# A nanobody interface with methylmalonyl-CoA epimerase

The starting design was a nanobody modelled with all three CDR loops against a bacterial methylmalonyl-CoA epimerase. Residues are numbered sequentially along each chain, rather than by an antibody scheme.

Target sequence: MVKKVDHIAIAVKDIEQATTFYKQLGLDVSAVEEVPDQKVRVAFIPIGETHIELVEPMSKDSPISAFLEKRGEGLHHICLETDQIDHTVEHLQEQGVRMIDKSPRTGSRQTRIAFVHPKANAGVLTELVEHPDDKQSH

Starting nanobody: EVQLVESGGGLVQTGGSLRLSCTASGSILDFIHMGWYRQVPGTQYELVAGIINPVGTSYEDSVKGRFTISRDNAKNTLYLQMNSLKPEDTGMYYCAGIEITDDDDSWGQGTQVTVSS

This is the structural model for those sequences.
């Protein structure tokens, strides 16, 4: 079952400029992190059990630069957390939902993920994630 | 508008290698997703390997460790390096992608891969 919004990713031209609004709301913004494989910089804004992810291109050959040129700044994708990704993906396919990933794959930090085709959700690229159920119970 | 053209298919013996190429008429960075799909006669298309920007690459379990997806952004070309080929890998291979500005899939014409025993 889908449990919550895990994160919302927003493509921006300049993270520092884009964080101004969130800081004015009284939110904390993480340090900027580089993701060289994808030629992007990211910053995170925790809000309760979810976060906003701001994504800025590192260079003109970043996929995010192409996104900004074609769509402008704004929503890149949403990610929804499920506690049973295999069943969620199977159920969506049984309902005729177009999937990019027809079976879950490994995401970052030992997550399992699957992407839904944007046509299934009003043009919004949608990620499904299952986090490992390994709480920090020491 | 963006055209995808595959090449590099052919006949190869079990254990052999092939490298498929998919050249786009425009920038491959204009795709939020690109991937290689295959269809064995009488079956549905399956995603063999894919790239989702900015998330990364994925592989179908049966090809993991044998196939490698890659791209050359300057040449607007997506590749599939296929090693240790098996007869089960026989099929029509398609390059496909989802453009940032268009929700419909773009598909190439396909290239045949045939792996003999």
């Amino acid at each position: 079952m889908v449990k919550k919004v895990d994160h919302i990713a927003i493509a921006v031209k300049d993270i520092e400029q884009a964080t101004t609004f969130y800081k004015q709301l009284g939110l904390d913004v993480s340090a900027v992190e580089e993701v060289p494989d994808q030629k992007v910089r990211v910053a995170f804004i925790p809000i309760g059990e979810t976060h906003i992810e701001l994504v800025e291109p590192m260079s003109k050959d970043s996929p995010i630069s192409a996104f900004l040129e074609k769509r402008g700044e704004g929503l890149h994708h949403i990610c929804l957390e499920t506690d049973q990704i295999d069943h969620t993906v199977e159920h969506l396919q049984e309902q005729g939902v177009r999937m990019i990933d027809k079976s879950p794959r490994t995401g970052s930090r030992q997550t399992r993920i699957a992407f839904v085709h944007p046509k299934a959700n009003a043009g919004v690229l949608t990620e499904l994630v299952e986090h490992p159920d390994d709480k920090q119970s020491h | 508008e963006v055209q995808l053209v595959e090449s590099g298919g052919g006949l190869v013996q079990t254990g052999g290698s092939l490298r498929l190429s998919c050249t786009a008429s425009g920038s491959i960075l204009d795709f939020i997703h690109m991937g290689w799909y295959r269809q064995v006669p009488g079956t549905q298309y399956e995603l063999v390997a894919g790239i989702i920007n900015p998330v990364g690459t994925s592989y179908e379990d049966s090809v993991k460790g044998r196939f490698t997806i890659s791209r050359d952004n300057a040449k607007n070309t997506l590749y599939l390096q296929m090693n240790s080929l098996k007869p089960e890998d026989t099929g029509m291979y398609y390059c496909a992608g989802i453009e940032i500005t268009d929700d419909d899939d773009s598909w190439g014409q396909g290239t045949q891969v045939t792996v003999s025993s």

In CDR1, I32 rested against target F67, H76 and L125. CDR2 reached a strand surface, where I52 and V55 met target F115 and S58 met target R105. In CDR3, I100 lay along the target helix bearing A66, F67, K70 and R71, while D104 and D105 formed salt bridges with target K119 and R98, respectively.

All structures and outcomes here were computed, with the consequence of each change deduced from a prediction of the complex rather than measured. Each round changed the nanobody and was compared with the best design so far.

## The hydrophobic contacts of the three loops

Round 1 introduced I32M/I52L/S58K, and the predicted effect was strongly negative. The variant could not be placed reliably on the target, so its contacts are unknown. The changes reshaped two hydrophobic side chains and put a positive charge where S58 had met target R105. Poorer fit or repulsion could be responsible, but the three changes cannot be separated.

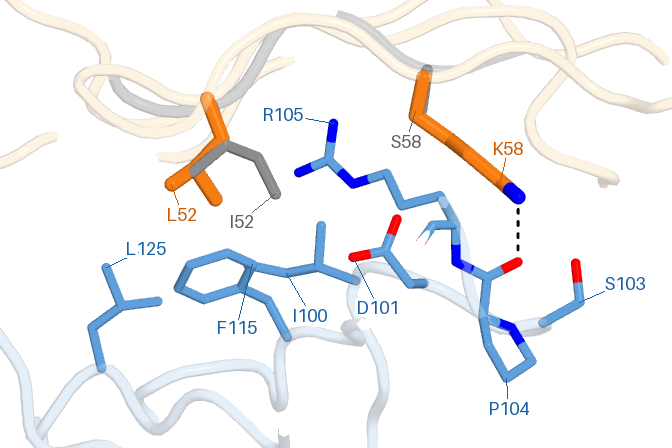
S58K and I52L near target I100, R105, F115 and L125, with old side chains in gray, new ones in orange and target residues in blue. Here and below, any dashes link polar atoms that lie close in one sampled model; the text goes by what most predictions agree on, which may be fewer bonds.

The single change I100M, in round 2, had a negative predicted effect. Methionine kept the backbone hydrogen bond to target R71 and still touched A66 and F67, but lost the packing against K70 and R71. Binder I32 also left target H76. The compact, branched isoleucine seems to fit this helix better than a flexible, unbranched chain.

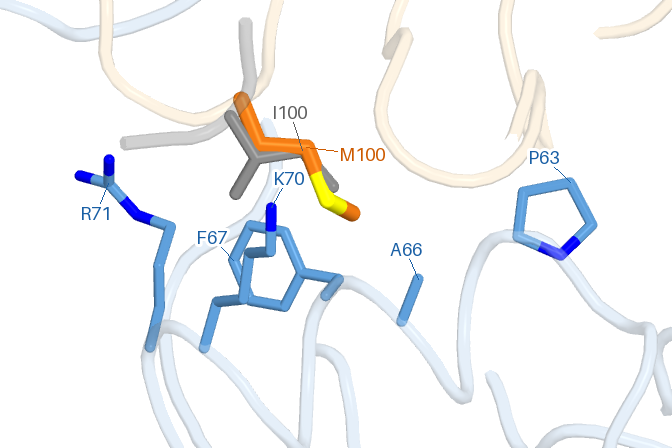
I100M beside target A66, F67, K70 and R71.

For D30E/S58P/I98L in round 3, the predicted effect was large and negative. No dependable binding arrangement emerged. Binder D30 had only grazed the target, whereas S58 had touched target R105 and I98 had fitted against target I100, H117 and P118. Proline may have distorted the backbone, or leucine may have fitted poorly, but neither was tested alone.

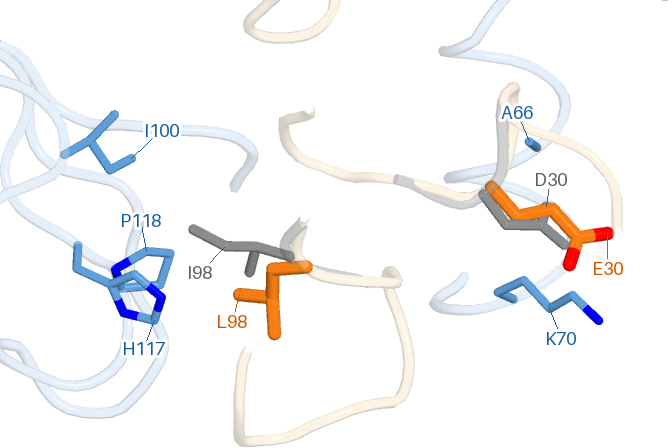
I98L and D30E with target A66, K70, I100, H117 and P118.

Round 4 tested P54N, with a negative predicted effect. Binder P54 had packed against target Q38, and the variant's position on the target was too uncertain to interpret. Proline restricts the backbone and offers a nonpolar ring, so asparagine may have cost CDR2 either its shape or a useful packing surface.

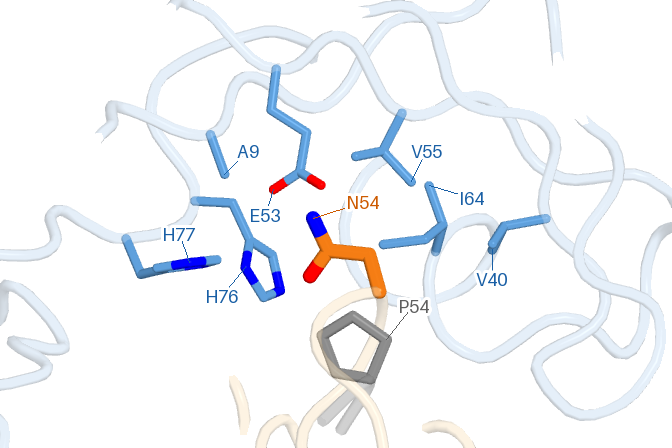
P54N among target V40, V55, I64, H76 and H77.

H33R/G56S/I98L followed in round 5, and its predicted effect was heavily negative. Again the model found no convincing complex. Binder H33 and I98 had both touched target I100, a nonpolar partner that may suit arginine poorly, while G56 had merely brushed target Q38. I98L had now appeared in two unfavorable variants, which raises suspicion without establishing a cause.

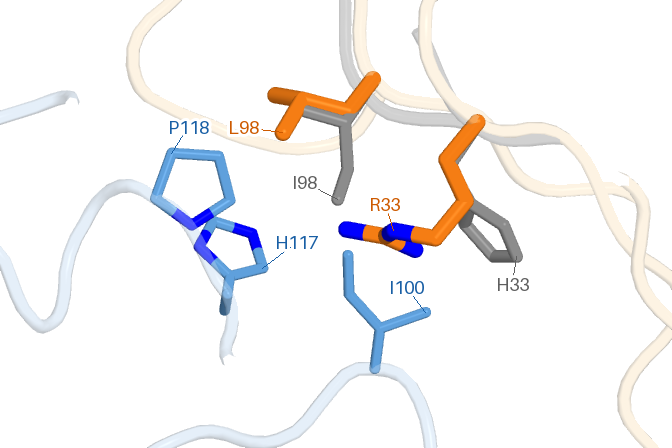
I98L and H33R near target I100, H117 and P118, with the variant laid onto the earlier design's pose.

## The CDR3 edge and the CDR2 face

In round 6, D103N had a positive predicted effect. Aspartate had touched only target K119, whereas asparagine packed against P118 as well, although binder I32 lost its contact with target H76. The neutral amide may settle against this edge more easily than a carboxylate, especially with binder D104 already providing a partner for the lysine. The change was carried forward.

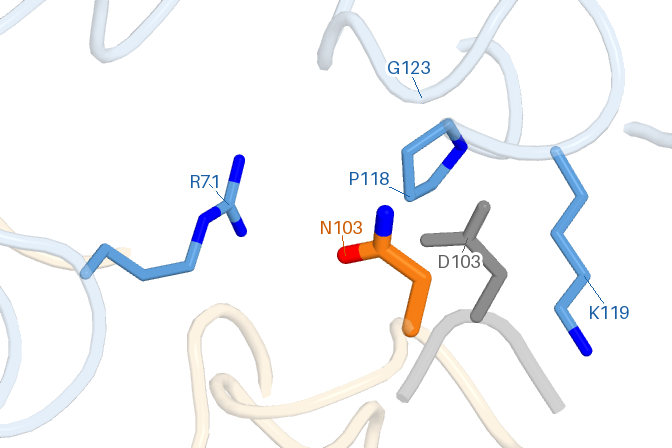
D103N with target R71, P118, K119 and G123.

Round 7 added N53A/V55I/S58Y, and the predicted effect was positive. Binder A53 lacked the backbone hydrogen bond that N53 had made to target H76 in the preceding model, but packed against target I64 as well as P63. Binder I55 kept valine's partners, target H77 and F115. Y58 gave up serine's backbone hydrogen bond to target R105 and spread its packing across R105, I113 and F115.

Elsewhere, binder L47 gained a backbone hydrogen bond to target R105, I32 regained target F67 and H76, and P54 left target I64. Broader nonpolar coverage is a plausible explanation, though no single change can be credited. All three were kept in the best design so far.

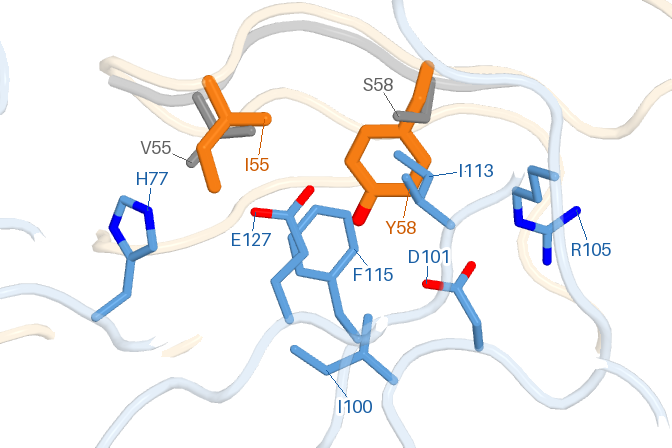
S58Y and V55I against target H77, R105, I113 and F115.

The reversion N103D in round 8 produced a negative predicted effect. In the best design so far, N103 had formed a hydrogen bond to the backbone of target G123. Aspartate still packed against target P118 and K119 but lost that bond, and a new contact between binder T101 and target K70 did not compensate. Asparagine's side chain can donate a hydrogen bond, as a carboxylate cannot, which may explain the preference.

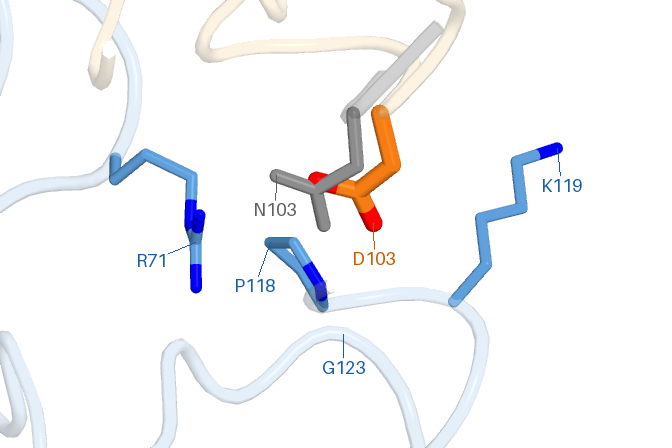
N103D beside target P118, K119 and G123.

With I52F/P54D/N103I in round 9, the predicted effect was sharply negative. Binder F52 added target I100 to its contacts with F115 and L125. D54 hydrogen-bonded to target H76 and H77 and shifted its packing from target V40, V55 and H77 to V55, I64 and H76. I103 kept its packing but lost the bond to target G123. That loss, or a charge buried in proline's partly nonpolar site, may have outweighed the new contacts.

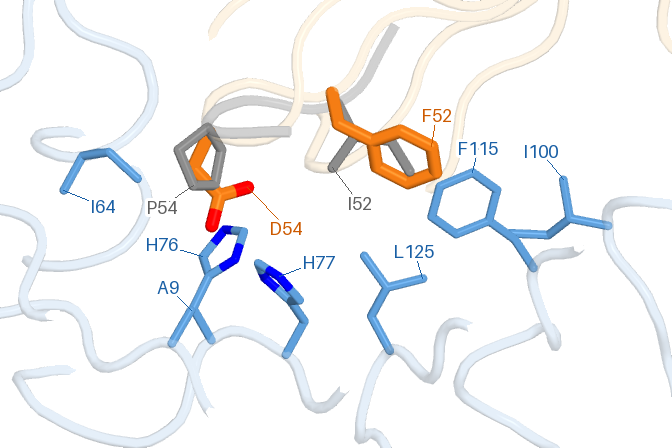
P54D and I52F near target I64, H76, H77, I100, F115 and L125.

## The tip of CDR3

Round 10 made the change I100W, whose predicted effect was strongly negative. Tryptophan retained the backbone hydrogen bond to target R71 but packed only against F67, and binder I32 lost target F67 and H76. The large ring probably disturbed the fit of both loops. As with methionine, being hydrophobic was not enough.

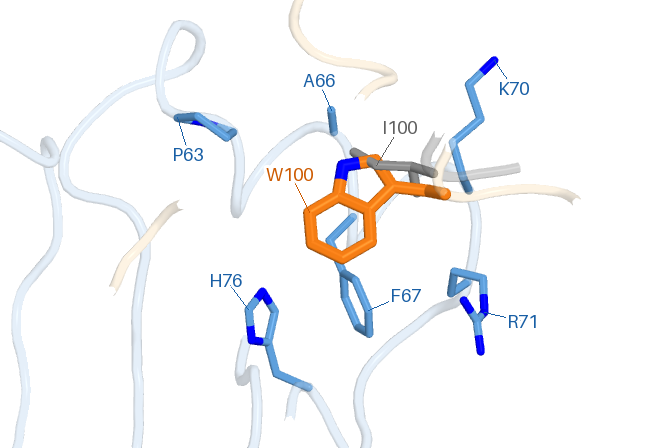
I100W with target A66, F67, K70, R71 and H76.

The predicted effect of D102N in round 11 was essentially neutral. Both side chains made only glancing contact with target K119, and a distant loss of packing between binder L47 and target R105 had no evident cost. Removing a charge apparently mattered little this far from the target, and D102 was retained.

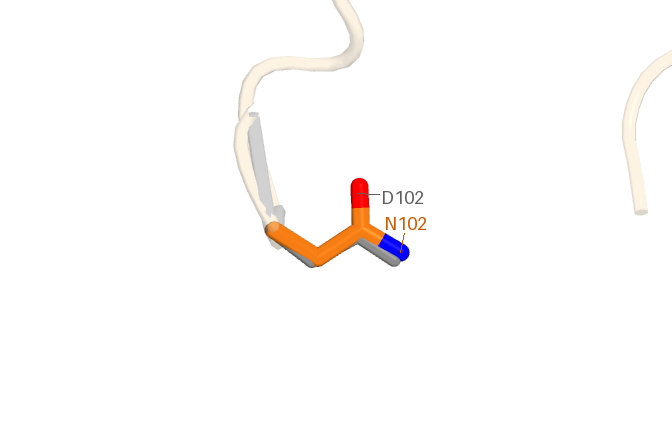
D102N, with no target residue close enough to be drawn.

T101E, in round 12, also had a negligible predicted effect. Glutamate might have paired with target K70 or R71, but like threonine it hardly reached them. Opposite charges nearby did not guarantee a salt bridge, and the change was not kept.

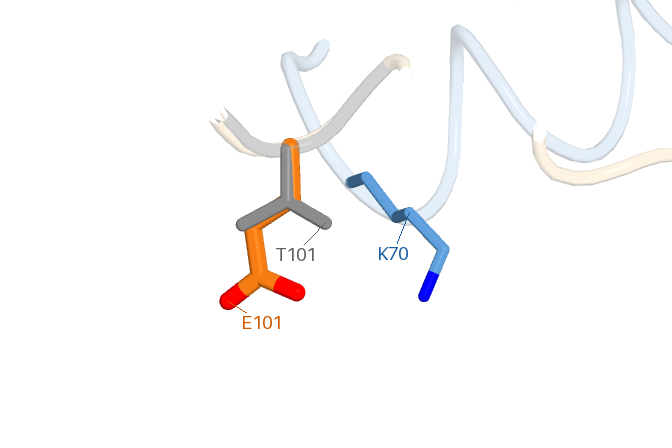
T101E near target K70.

## The strand surface and its surroundings

Round 13 combined I55L/G56Y/I100M, for a large negative predicted effect. Binder L55 left target H77 and F115 and made a backbone hydrogen bond to target Q38, while Y56 moved onto F115. Binder P54 exchanged target H77 for I64, and I52 lost target L125, suggesting that CDR2 had been displaced. M100, already unfavorable alone, lost the packing against target R71. A new hydrogen bond from binder N103 to that arginine did not rescue the variant.

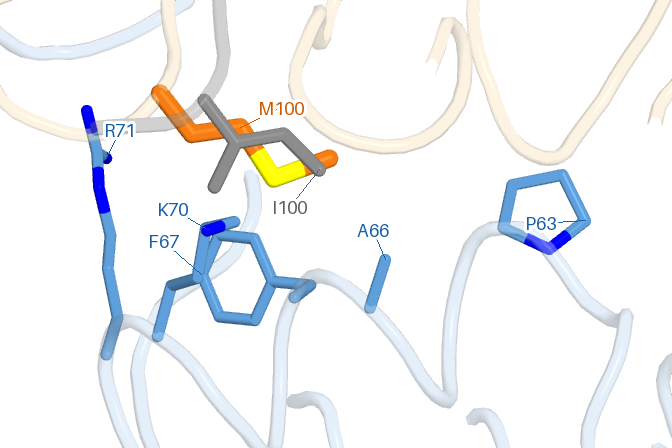
I100M against target P63, A66, F67, K70 and R71.

In round 14, the predicted effect of D30A/F31M/I55Y was markedly negative. Alanine removed a salt bridge that binder D30 now made with target K70, and M31 lost phenylalanine's faint contact with target P63. Y55 kept target H77 and F115 and added hydrogen bonds to target H7, Q38, H77 and E127. However, binder I32 lost target F67 and H76, and binder N73 lost its bond to the backbone of target D61. The gains in CDR2 may not have repaid the loosening around CDR1.

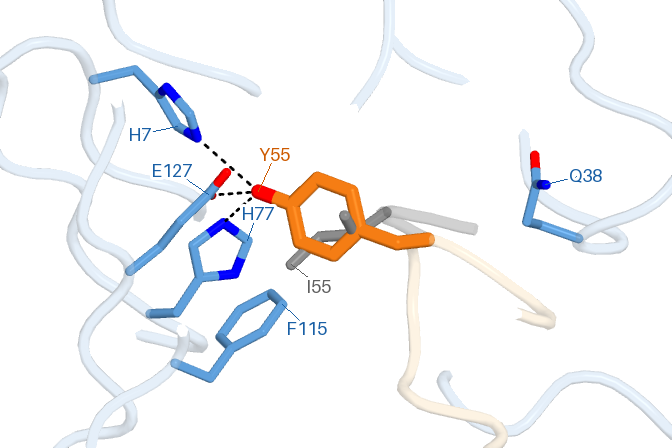
I55Y among target H7, Q38, H77, F115 and E127.

Y58F was tested in round 15 and had no appreciable predicted effect. Phenylalanine covered target R105, I113 and F115 just as tyrosine had, although binder I32 lost target F67. The ring therefore seems to matter more than the hydroxyl group. Y58 stayed in place.

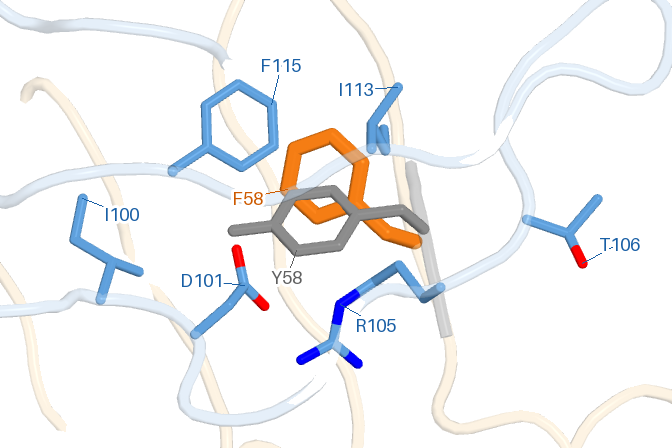
Y58F against target R105, I113 and F115.

Round 16 brought H33F/Y58S/N103D, and the predicted effect was strongly negative. Binder F33 touched target I100 as histidine had. S58 hydrogen-bonded to target R105 and touched I113, but no longer packed against R105 or F115. D103 lost target P118 and G123 and scarcely reached K119. Binder Y37 gained a hydrogen bond to the backbone of target I100, while binder L47 lost its bond to target R105 and binder R71 left target P63. N103D was unfavorable alone, and removing the ring at position 58 plausibly added to the cost.

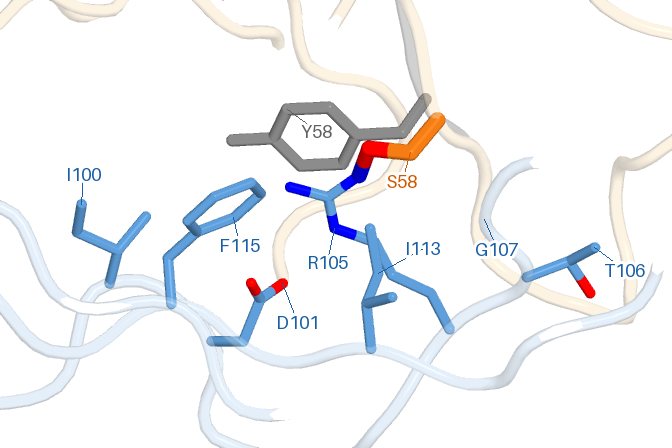
Y58S near target R105, T106, I113 and F115.

## The resulting interface

The best design overall came from round 7 and carried N53A/V55I/S58Y/D103N. Its interface was modelled with confidence, and its predicted improvement over the start was large.

Final nanobody: EVQLVESGGGLVQTGGSLRLSCTASGSILDFIHMGWYRQVPGTQYELVAGIIAPIGTYYEDSVKGRFTISRDNAKNTLYLQMNSLKPEDTGMYYCAGIEITDNDDSWGQGTQVTVSS

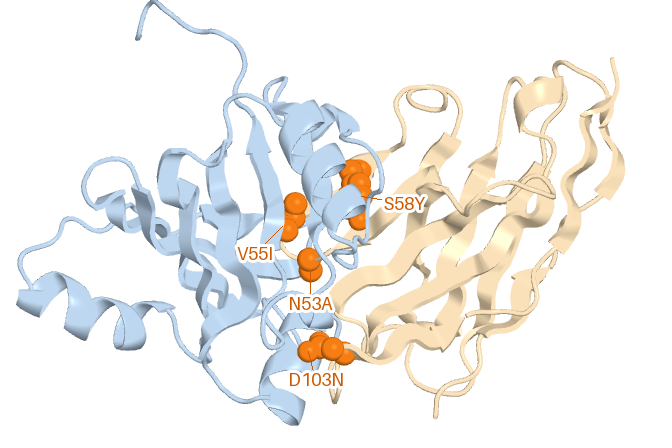
The whole final complex, with the target in pale blue, the nanobody in pale orange and side chains that differ from the start as orange spheres.

The predictions favor closely fitted hydrophobic contacts with polar interactions at their edges. The clearest preferences, from single changes, are for binder I100 along the target helix, P54 near target V40, V55 and H77, and a neutral amide at position 103 that can reach the backbone of target G123. Binder positions 101 and 102 were indifferent to the changes tried.

On the strand surface, the predictions favor tyrosine or phenylalanine at binder position 58, covering target R105, I113 and F115, together with a small A53 and a branched I55, although the evidence for this set is joint. Binder I32, I52 and I98 supply further packing, and D30, D104 and D105 pair with target K70, K119 and R98, respectively. None of these six was tested alone, so keeping them is a precaution.

The changes to avoid are methionine or tryptophan at binder position 100, a polar replacement for P54, and aspartate at position 103. Extra hydrogen bonds did not improve the prediction in variants that also gave up established packing.